Reading nanobody mutations against ADP-ribosylation factor-like protein 11

The target is ADP-ribosylation factor-like protein 11: MGSVNSRGHKAQVVMLGLDCAGKTTILYKLKGNRLVDTLPTVGFNVEPLEAPGHVSLTLWDIGGQTQLRATWKDYLEGIDLLVYVLDSTDEARLPEAVAELEEVLEDPNMAGVPFLVLANKQEAPDALPLLEIRNRLDLERFQDHCWELRACSALTGQGLQEARQSLLHLLRS

The starting binder is a nanobody, numbered sequentially along its chain: QVQLVESGGGLVQAGGSLRLSCAASGSDVSTNRSGWYRQAPGKQRELVAAIIKSGRIFYADSVKGRFTLSRDNAKNTVYLQMNSLKPEDTAVYYCNVREGINYWGQGTQVTVSS

In silico complex, binder last:
Amino acid sequence: MGSVNSRGHKAQVVMLGLDCAGKTTILYKLKGNRLVDTLPTVGFNVEPLEAPGHVSLTLWDIGGQTQLRATWKDYLEGIDLLVYVLDSTDEARLPEAVAELEEVLEDPNMAGVPFLVLANKQEAPDALPLLEIRNRLDLERFQDHCWELRACSALTGQGLQEARQSLLHLLRS
Amino acid sequence: QVQLVESGGGLVQAGGSLRLSCAASGSDVSTNRSGWYRQAPGKQRELVAAIIKSGRIFYADSVKGRFTLSRDNAKNTVYLQMNSLKPEDTAVYYCNVREGINYWGQGTQVTVSS
Repeated sequence: MGSVNSRGHKAQVVMLGLDCAGKTTILYKLKGNRLVDTLPTVGFNVEPLEAPGHVSLTLWDIGGQTQLRATWKDYLEGIDLLVYVLDSTDEARLPEAVAELEEVLEDPNMAGVPFLVLANKQEAPDALPLLEIRNRLDLERFQDHCWELRACSALTGQGLQEARQSLLHLLRS
Repeated sequence: QVQLVESGGGLVQAGGSLRLSCAASGSDVSTNRSGWYRQAPGKQRELVAAIIKSGRIFYADSVKGRFTLSRDNAKNTVYLQMNSLKPEDTAVYYCNVREGINYWGQGTQVTVSS
């Protein structure tokens, strides 16, 4: 209700995740761009995105290196939806990724804000199955948020249309 | 203004134990995320254990069941009890406190001989 209403407000969507999770690639694939050269994001990328149903949104792709994560809270004011991107092949850093997500969700600006978790890199043969990722995340604890968990591949594009649909669905919540 | 003083590192035989301590000043460990990272030569710094603001504790899979993170809020100190140490635990261990930015200690060397 807040994305294209008479208030003129664009929905603010913030994309977080550890470095190398594929956030910037997902950003440009959601805009309809083909795969571009992706480097570690220093700072952030901001892109307007027009979606079906007259939904306009601003997508913030925030750098995920350890030294940058302390600044994530600075992007949460006025947030309408969090997109959290995981590297499904990076089992070693999964506990770190979960710790960062839970700390973000504890921020007062996230009270009642929906979130979408994207388990990226599912095309890789060493990717953790979505069920195992779900168990490690234990998202059912967050009953005060609407949330979804989706498998995807930014590389092949698989699952990204479903991710887009989930994003739009969660913005209505 | 935030200062982190690490102690407790050293040389230990495989199977042994060490307890690392991080005394913080200028930041309250009871209300801020804190924990330990480590960095072995030629490798990236990796999370060992963290306690987030809610009090939930996270461990790297490689140390789970062997390492215990705790804190003493009265002493403003974070501890890492390391049991059943392995040569692959050899690294410089860094205390971390997050308050506005990430603060790091200078590091304490842990060396596990086989």

Every structure here comes from a model, and every effect on binding is predicted by scoring those structures rather than measured.

What happens when the binder takes R33E in CDR1 together with F58P in CDR2? The mutant is predicted to bind far more weakly than the starting design, which remains the current lead. In that design, R33 forms salt bridges with the target's E100 and E103, and F58 rests against the target's V98, A99 and E102, all on a helix. The mutant cannot be placed reliably, so its contacts are unknown. Glutamate would bring negative charge to an acidic patch, while proline removes the aromatic ring and constrains the backbone. Either could be responsible.

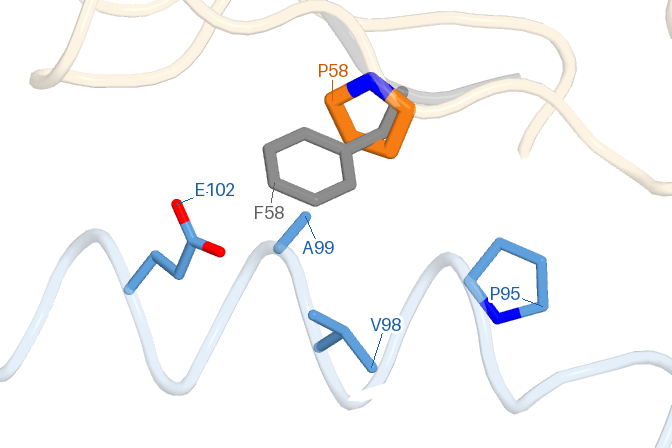
F58P near the target's P95, V98, A99 and E102, with the mutant laid onto the earlier design's pose, the old side chain gray, the new one orange and target residues blue. Only one of the repeated predictions is pictured each time, with dashes for its possible hydrogen bonds; some don't hold up in repeat predictions, and the text doesn't count them.

How does G100I, in the binder's CDR3, compare with the current lead? It brings a large predicted loss. The glycine only grazes the target's A70 and K73, and with isoleucine there the model finds no dependable binding position. Such slight contacts do not explain the result. Glycine can adopt backbone angles that a branched residue cannot, so the loop may need its flexibility, or there may be no room for a side chain.

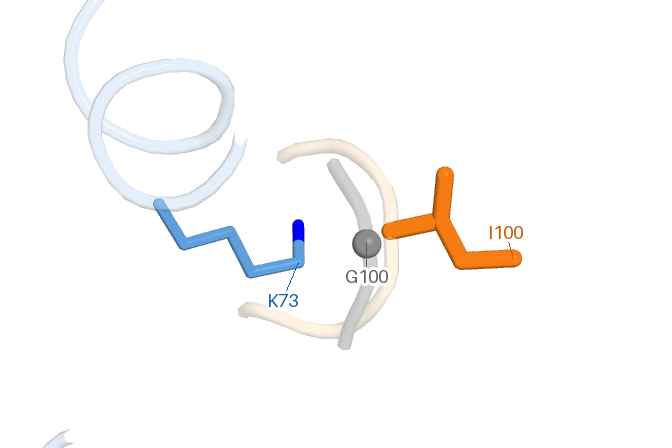
The binder's G100I, shown with the target's K73.

What is the effect of S54A in CDR2? This mutation is expected to hurt badly. The binder's S54 lies against the target's E106 and hydrogen-bonds to it through both backbone and side chain. Alanine lacks only the hydroxyl, yet the mutant yields no trustworthy complex. A hydroxyl is a good donor for a carboxylate, and this one probably helps fix CDR2 against the helix.

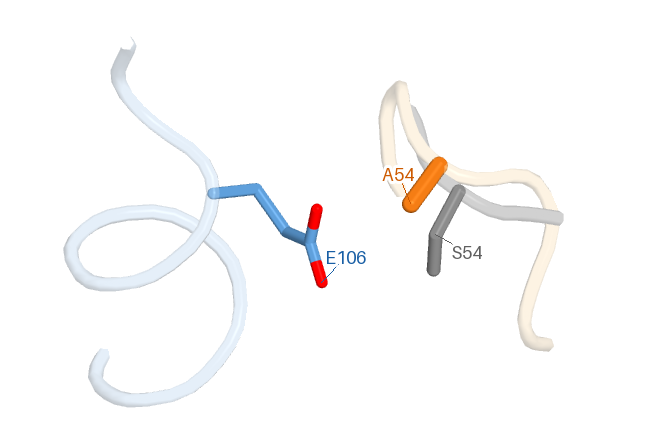
The binder's S54A, shown with the target's E106.

What does E99D do in the binder's CDR3? It gives a predicted gain, and the mutant becomes the current lead. Neither the glutamate nor the aspartate keeps up any contact with the target, so the contacts offer no explanation. The charge stays the same while the side chain loses a methylene group. One possibility is that the shorter residue favors a loop shape that suits the interface.

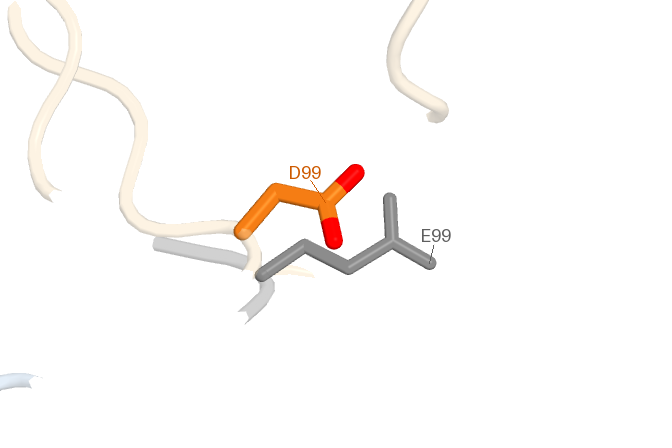
The binder's E99D, with no target residue close enough to be drawn.

With E99D in place, how does R33G fare in CDR1? The mutation is predicted to weaken binding severely, and the current lead stays. Glycine gives up the arginine's salt bridges to the target's E100 and E103, along with its packing against E103, and no reliable binding arrangement emerges. Here position 33 changes alone and no negative charge is added. Simply losing the arginine therefore appears to be enough to undermine the modelled complex.

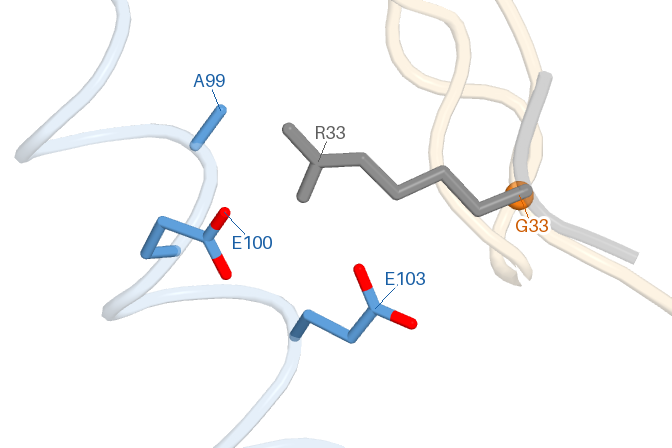
The binder's R33G, shown with the target's A99, E100 and E103.

What follows from K53A in CDR2? The mutant is superior by the score and takes over as the current lead, now carrying K53A/E99D. The binder's lysine only brushes the target's E103, and the alanine has a similarly faint contact with E106. Although the nearby surface is acidic, the lysine forms no salt bridge with it. The contacts do not account for the gain, but trimming a long, flexible side chain that does little may let the loop settle more easily.

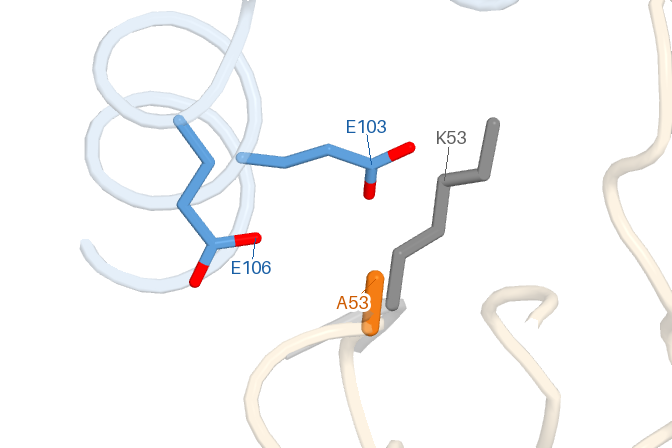
The binder's K53A, shown with the target's E103 and E106.

How does the current lead respond to F58I in CDR2? The predicted loss is large. The binder's phenylalanine spreads over the target's V98, A99 and E102, whereas isoleucine keeps A99, picks up P95 and leaves V98 and E102. The framework residue Y37 also loses its packing against the target's T66. Both side chains are hydrophobic, so shape is the likely difference: a broad, flat ring can cover a stretch of helix that a compact, branched group cannot.

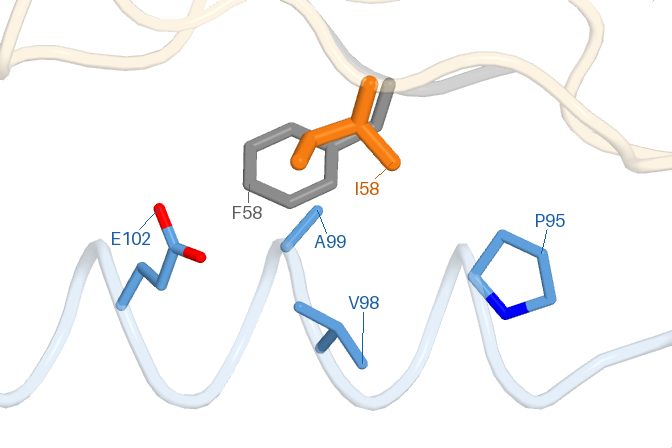
The binder's F58I, shown with the target's P95, V98, A99 and E102.

What about I52L/F58M, both in CDR2? This mutant is predicted to bind much more weakly and is set aside. The binder's I52 sits against the target's E102 and E106, while leucine shifts to A99 and E102. Methionine at 58 keeps only V98 of the ring's partners. Farther away, the binder's S54 loses a hydrogen bond to the target's E106, R98 loses its packing on R69, and W104 loses a hydrogen bond to Q67. These scattered changes suggest that the whole binder sits differently. The result fits a need for the ring at 58, though the share due to I52L is unknown.

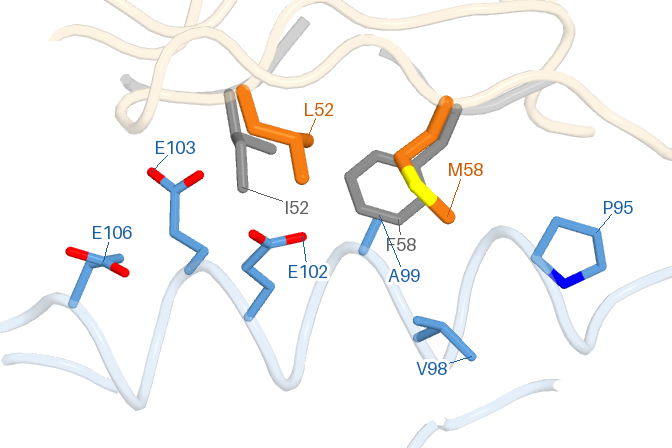
The binder's I52L/F58M, shown with the target's P95, V98, A99, E102, E103 and E106.

Does I101A/N102D, in the binder's CDR3, change the prediction? The pair is expected to help, and it joins K53A/E99D in the current lead. Position 101 barely reaches the target's A70 as either isoleucine or alanine. The binder's N102 hydrogen-bonds to the backbone of the target's T66, but aspartate only skims T66 and A70. The binder's Y37 packing on T66 and its W104 hydrogen bond to the target's Q67 are lost too. The contacts thus leave the gain unexplained, and neither mutation can be credited alone. The lost interactions appear to be dispensable in this setting.

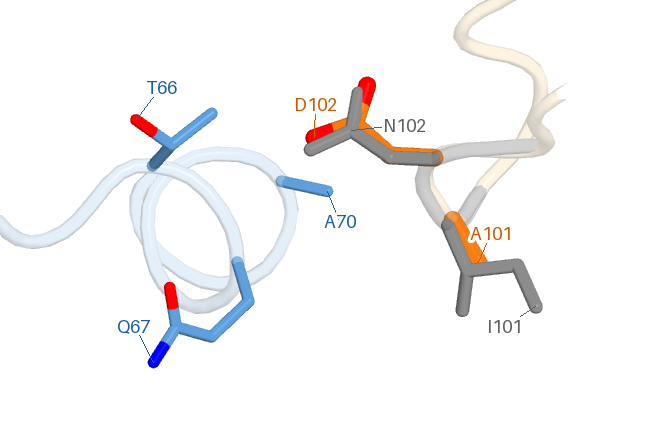
The binder's I101A/N102D, shown with the target's T66, Q67 and A70.

What is the outcome of R98K in CDR3? It is far inferior to the current lead by the score. The binder's R98 forms salt bridges with the target's E100 and E103 while lying against R69 and A70. Lysine retains those salt bridges and the A70 contact, but trades packing on R69 for packing on E103. Positive charge alone is evidently not sufficient. Arginine's longer reach and flat guanidinium group may let it span the acidic helix and the neighboring helical stretch in a way that lysine cannot.

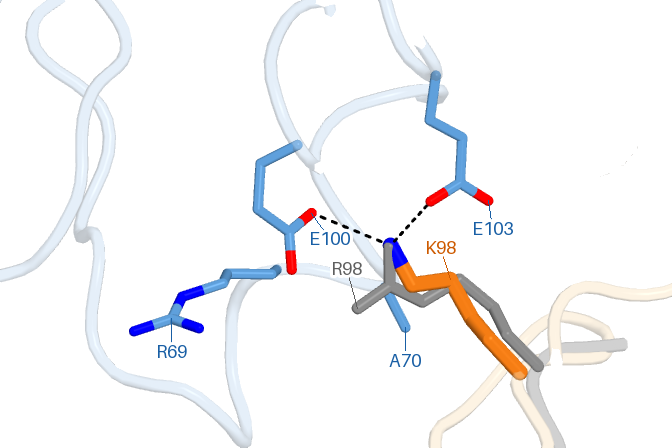
The binder's R98K, shown with the target's R69, A70, E100 and E103.

Where does Y59F, in CDR2, leave the design? Predicted binding is essentially unchanged, so the current lead keeps its tyrosine. With or without the hydroxyl, the binder's ring makes only glancing contact with the target's P95. The hydroxyl seems to contribute little at this edge of the interface, unlike that of the binder's S54, which has a carboxylate partner.

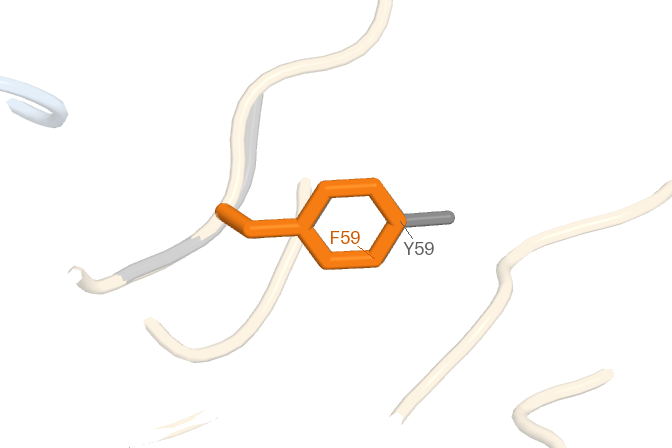
The binder's Y59F, with no target residue close enough to be drawn.

What comes of pairing R33S in CDR1 with R56L in CDR2? Together they are predicted to weaken binding greatly. Serine at 33 hydrogen-bonds to the target's E103 but cannot replace the salt bridges to E100 and E103. Leucine at 56 still packs against the target's E102, though the arginine's salt bridge to it is gone. The swap also removes a positive charge from beside the target's R141, but any relief from that repulsion fails to rescue the mutant. Losing charge pairing along the acidic helix is the probable cause, and the cost of R56L cannot be separated out.

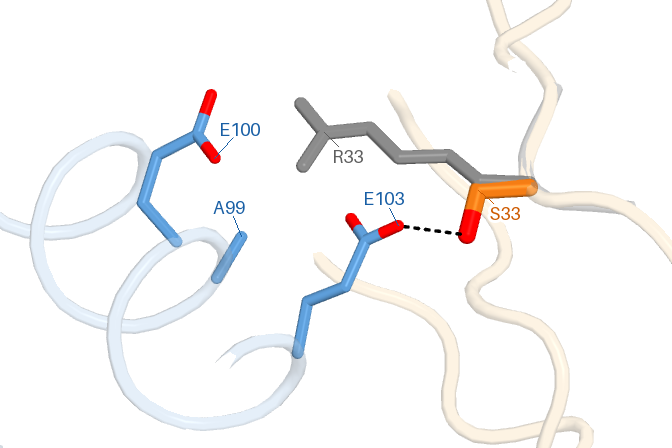
The binder's R33S, shown with the target's A99, E100 and E103.

How does the binder do with R33K in CDR1 and D102Y in CDR3? The combination is expected to hurt a great deal. Lysine keeps the salt bridge to the target's E100 and the packing on E103, but loses the salt bridge to E103. Tyrosine does much more than the aspartate it replaces, lying against the target's T66, R69 and A70 and hydrogen-bonding to E100. Meanwhile, the binder's R98 loses its packing on the target's R69, as happened in the I52L/F58M and R98K mutants. The ring may crowd R98, the lysine may be a poor substitute, or both. Added contacts do not guarantee a better prediction.

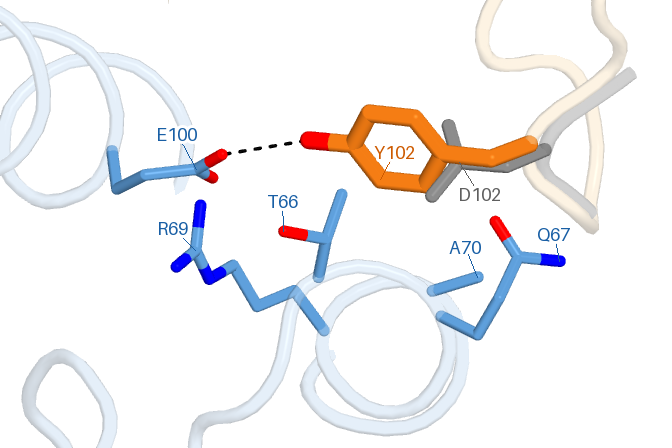
The binder's D102Y, shown with the target's T66, Q67, R69, A70 and E100.

What does the model make of R33S in CDR1 with S54E in CDR2? The result is a steep predicted loss against the current lead. No convincing complex forms, so only the original contacts can be read: the binder's R33 pairs with the target's E100 and E103, and its S54 hydrogen-bonds to E106. Glutamate at 54 would put one carboxylate beside another, where a donor used to be. Both positions have already proved sensitive on their own, so either mutation could account for the outcome.

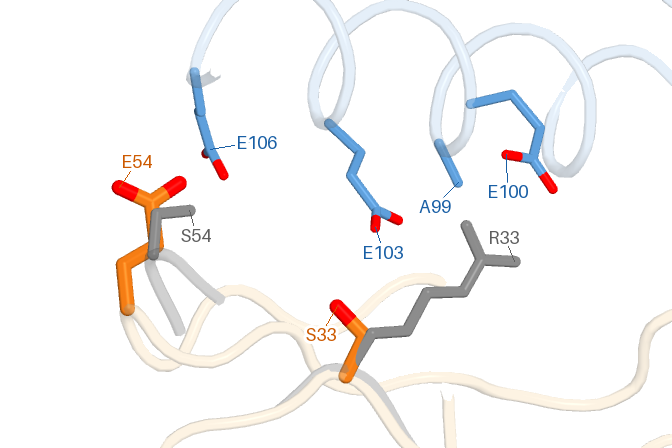
The binder's R33S/S54E near the target's A99, E100, E103 and E106, with the mutant laid onto the earlier design's pose.

And how does R33Y in CDR1 compare? It is predicted to bind more weakly than the current lead, though the loss is milder than for the other mutants altered at 33. Tyrosine keeps the packing against the target's E103 but forms no salt bridges. CDR2 adjusts: I52 moves from the target's E106 toward A99, the backbone of A53 gains a hydrogen bond to E103, and S54 gives up a hydrogen bond to E106 while gaining packing against it. The binder's R98 also loses its salt bridge to E103. A large side chain may preserve some of the fit without replacing arginine's charge pairing.

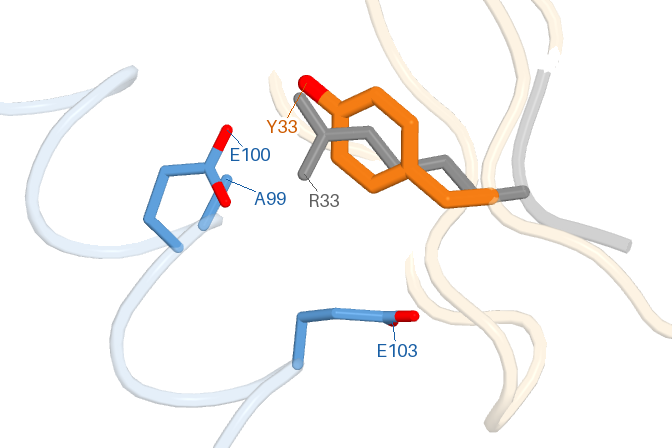
The binder's R33Y, shown with the target's A99, E100 and E103.

The best design overall carries K53A/E99D/I101A/N102D. It has a confidently modelled interface and is predicted to bind far more tightly than the starting nanobody.

Its sequence is: QVQLVESGGGLVQAGGSLRLSCAASGSDVSTNRSGWYRQAPGKQRELVAAIIASGRIFYADSVKGRFTLSRDNAKNTVYLQMNSLKPEDTAVYYCNVRDGADYWGQGTQVTVSS

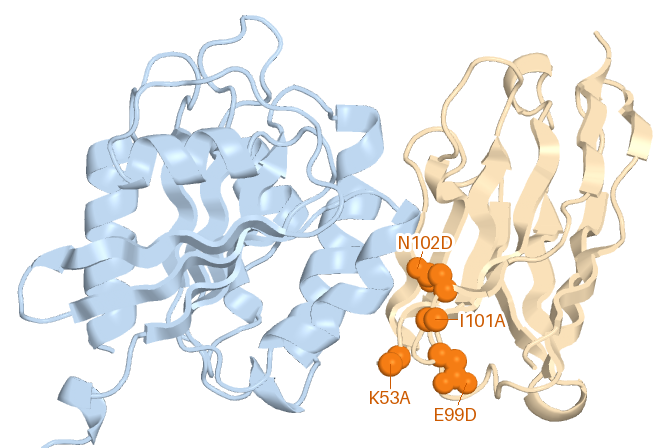
The whole final complex, with the target pale blue, the binder pale orange and the side chains that differ from the start as orange spheres.

The predictions favor a binder that matches the target's acidic helix with particular side chains. Arginines at binder positions 33 and 98 pair with the target's E100 and E103, and R98 also reaches R69 and A70. Serine at 54 supplies a hydroxyl for the target's E106, and phenylalanine at 58 covers V98, A99 and E102. The binder's I52 and R56 also engage the target's E102, although neither is changed alone. Its framework residues L47, D61 and W104 meet the target's E96, R136 and T66 respectively, and their importance is untested.

The predicted gains come at the margins, from alanine at binder position 53, aspartate at 99 and the I101A/N102D pair, none of which adds a firm contact of its own. The predictions argue against replacing R33, using lysine at 98, removing the hydroxyl at 54, exchanging the ring at 58 for an aliphatic side chain, or putting a bulky residue such as isoleucine in place of the binder's G100.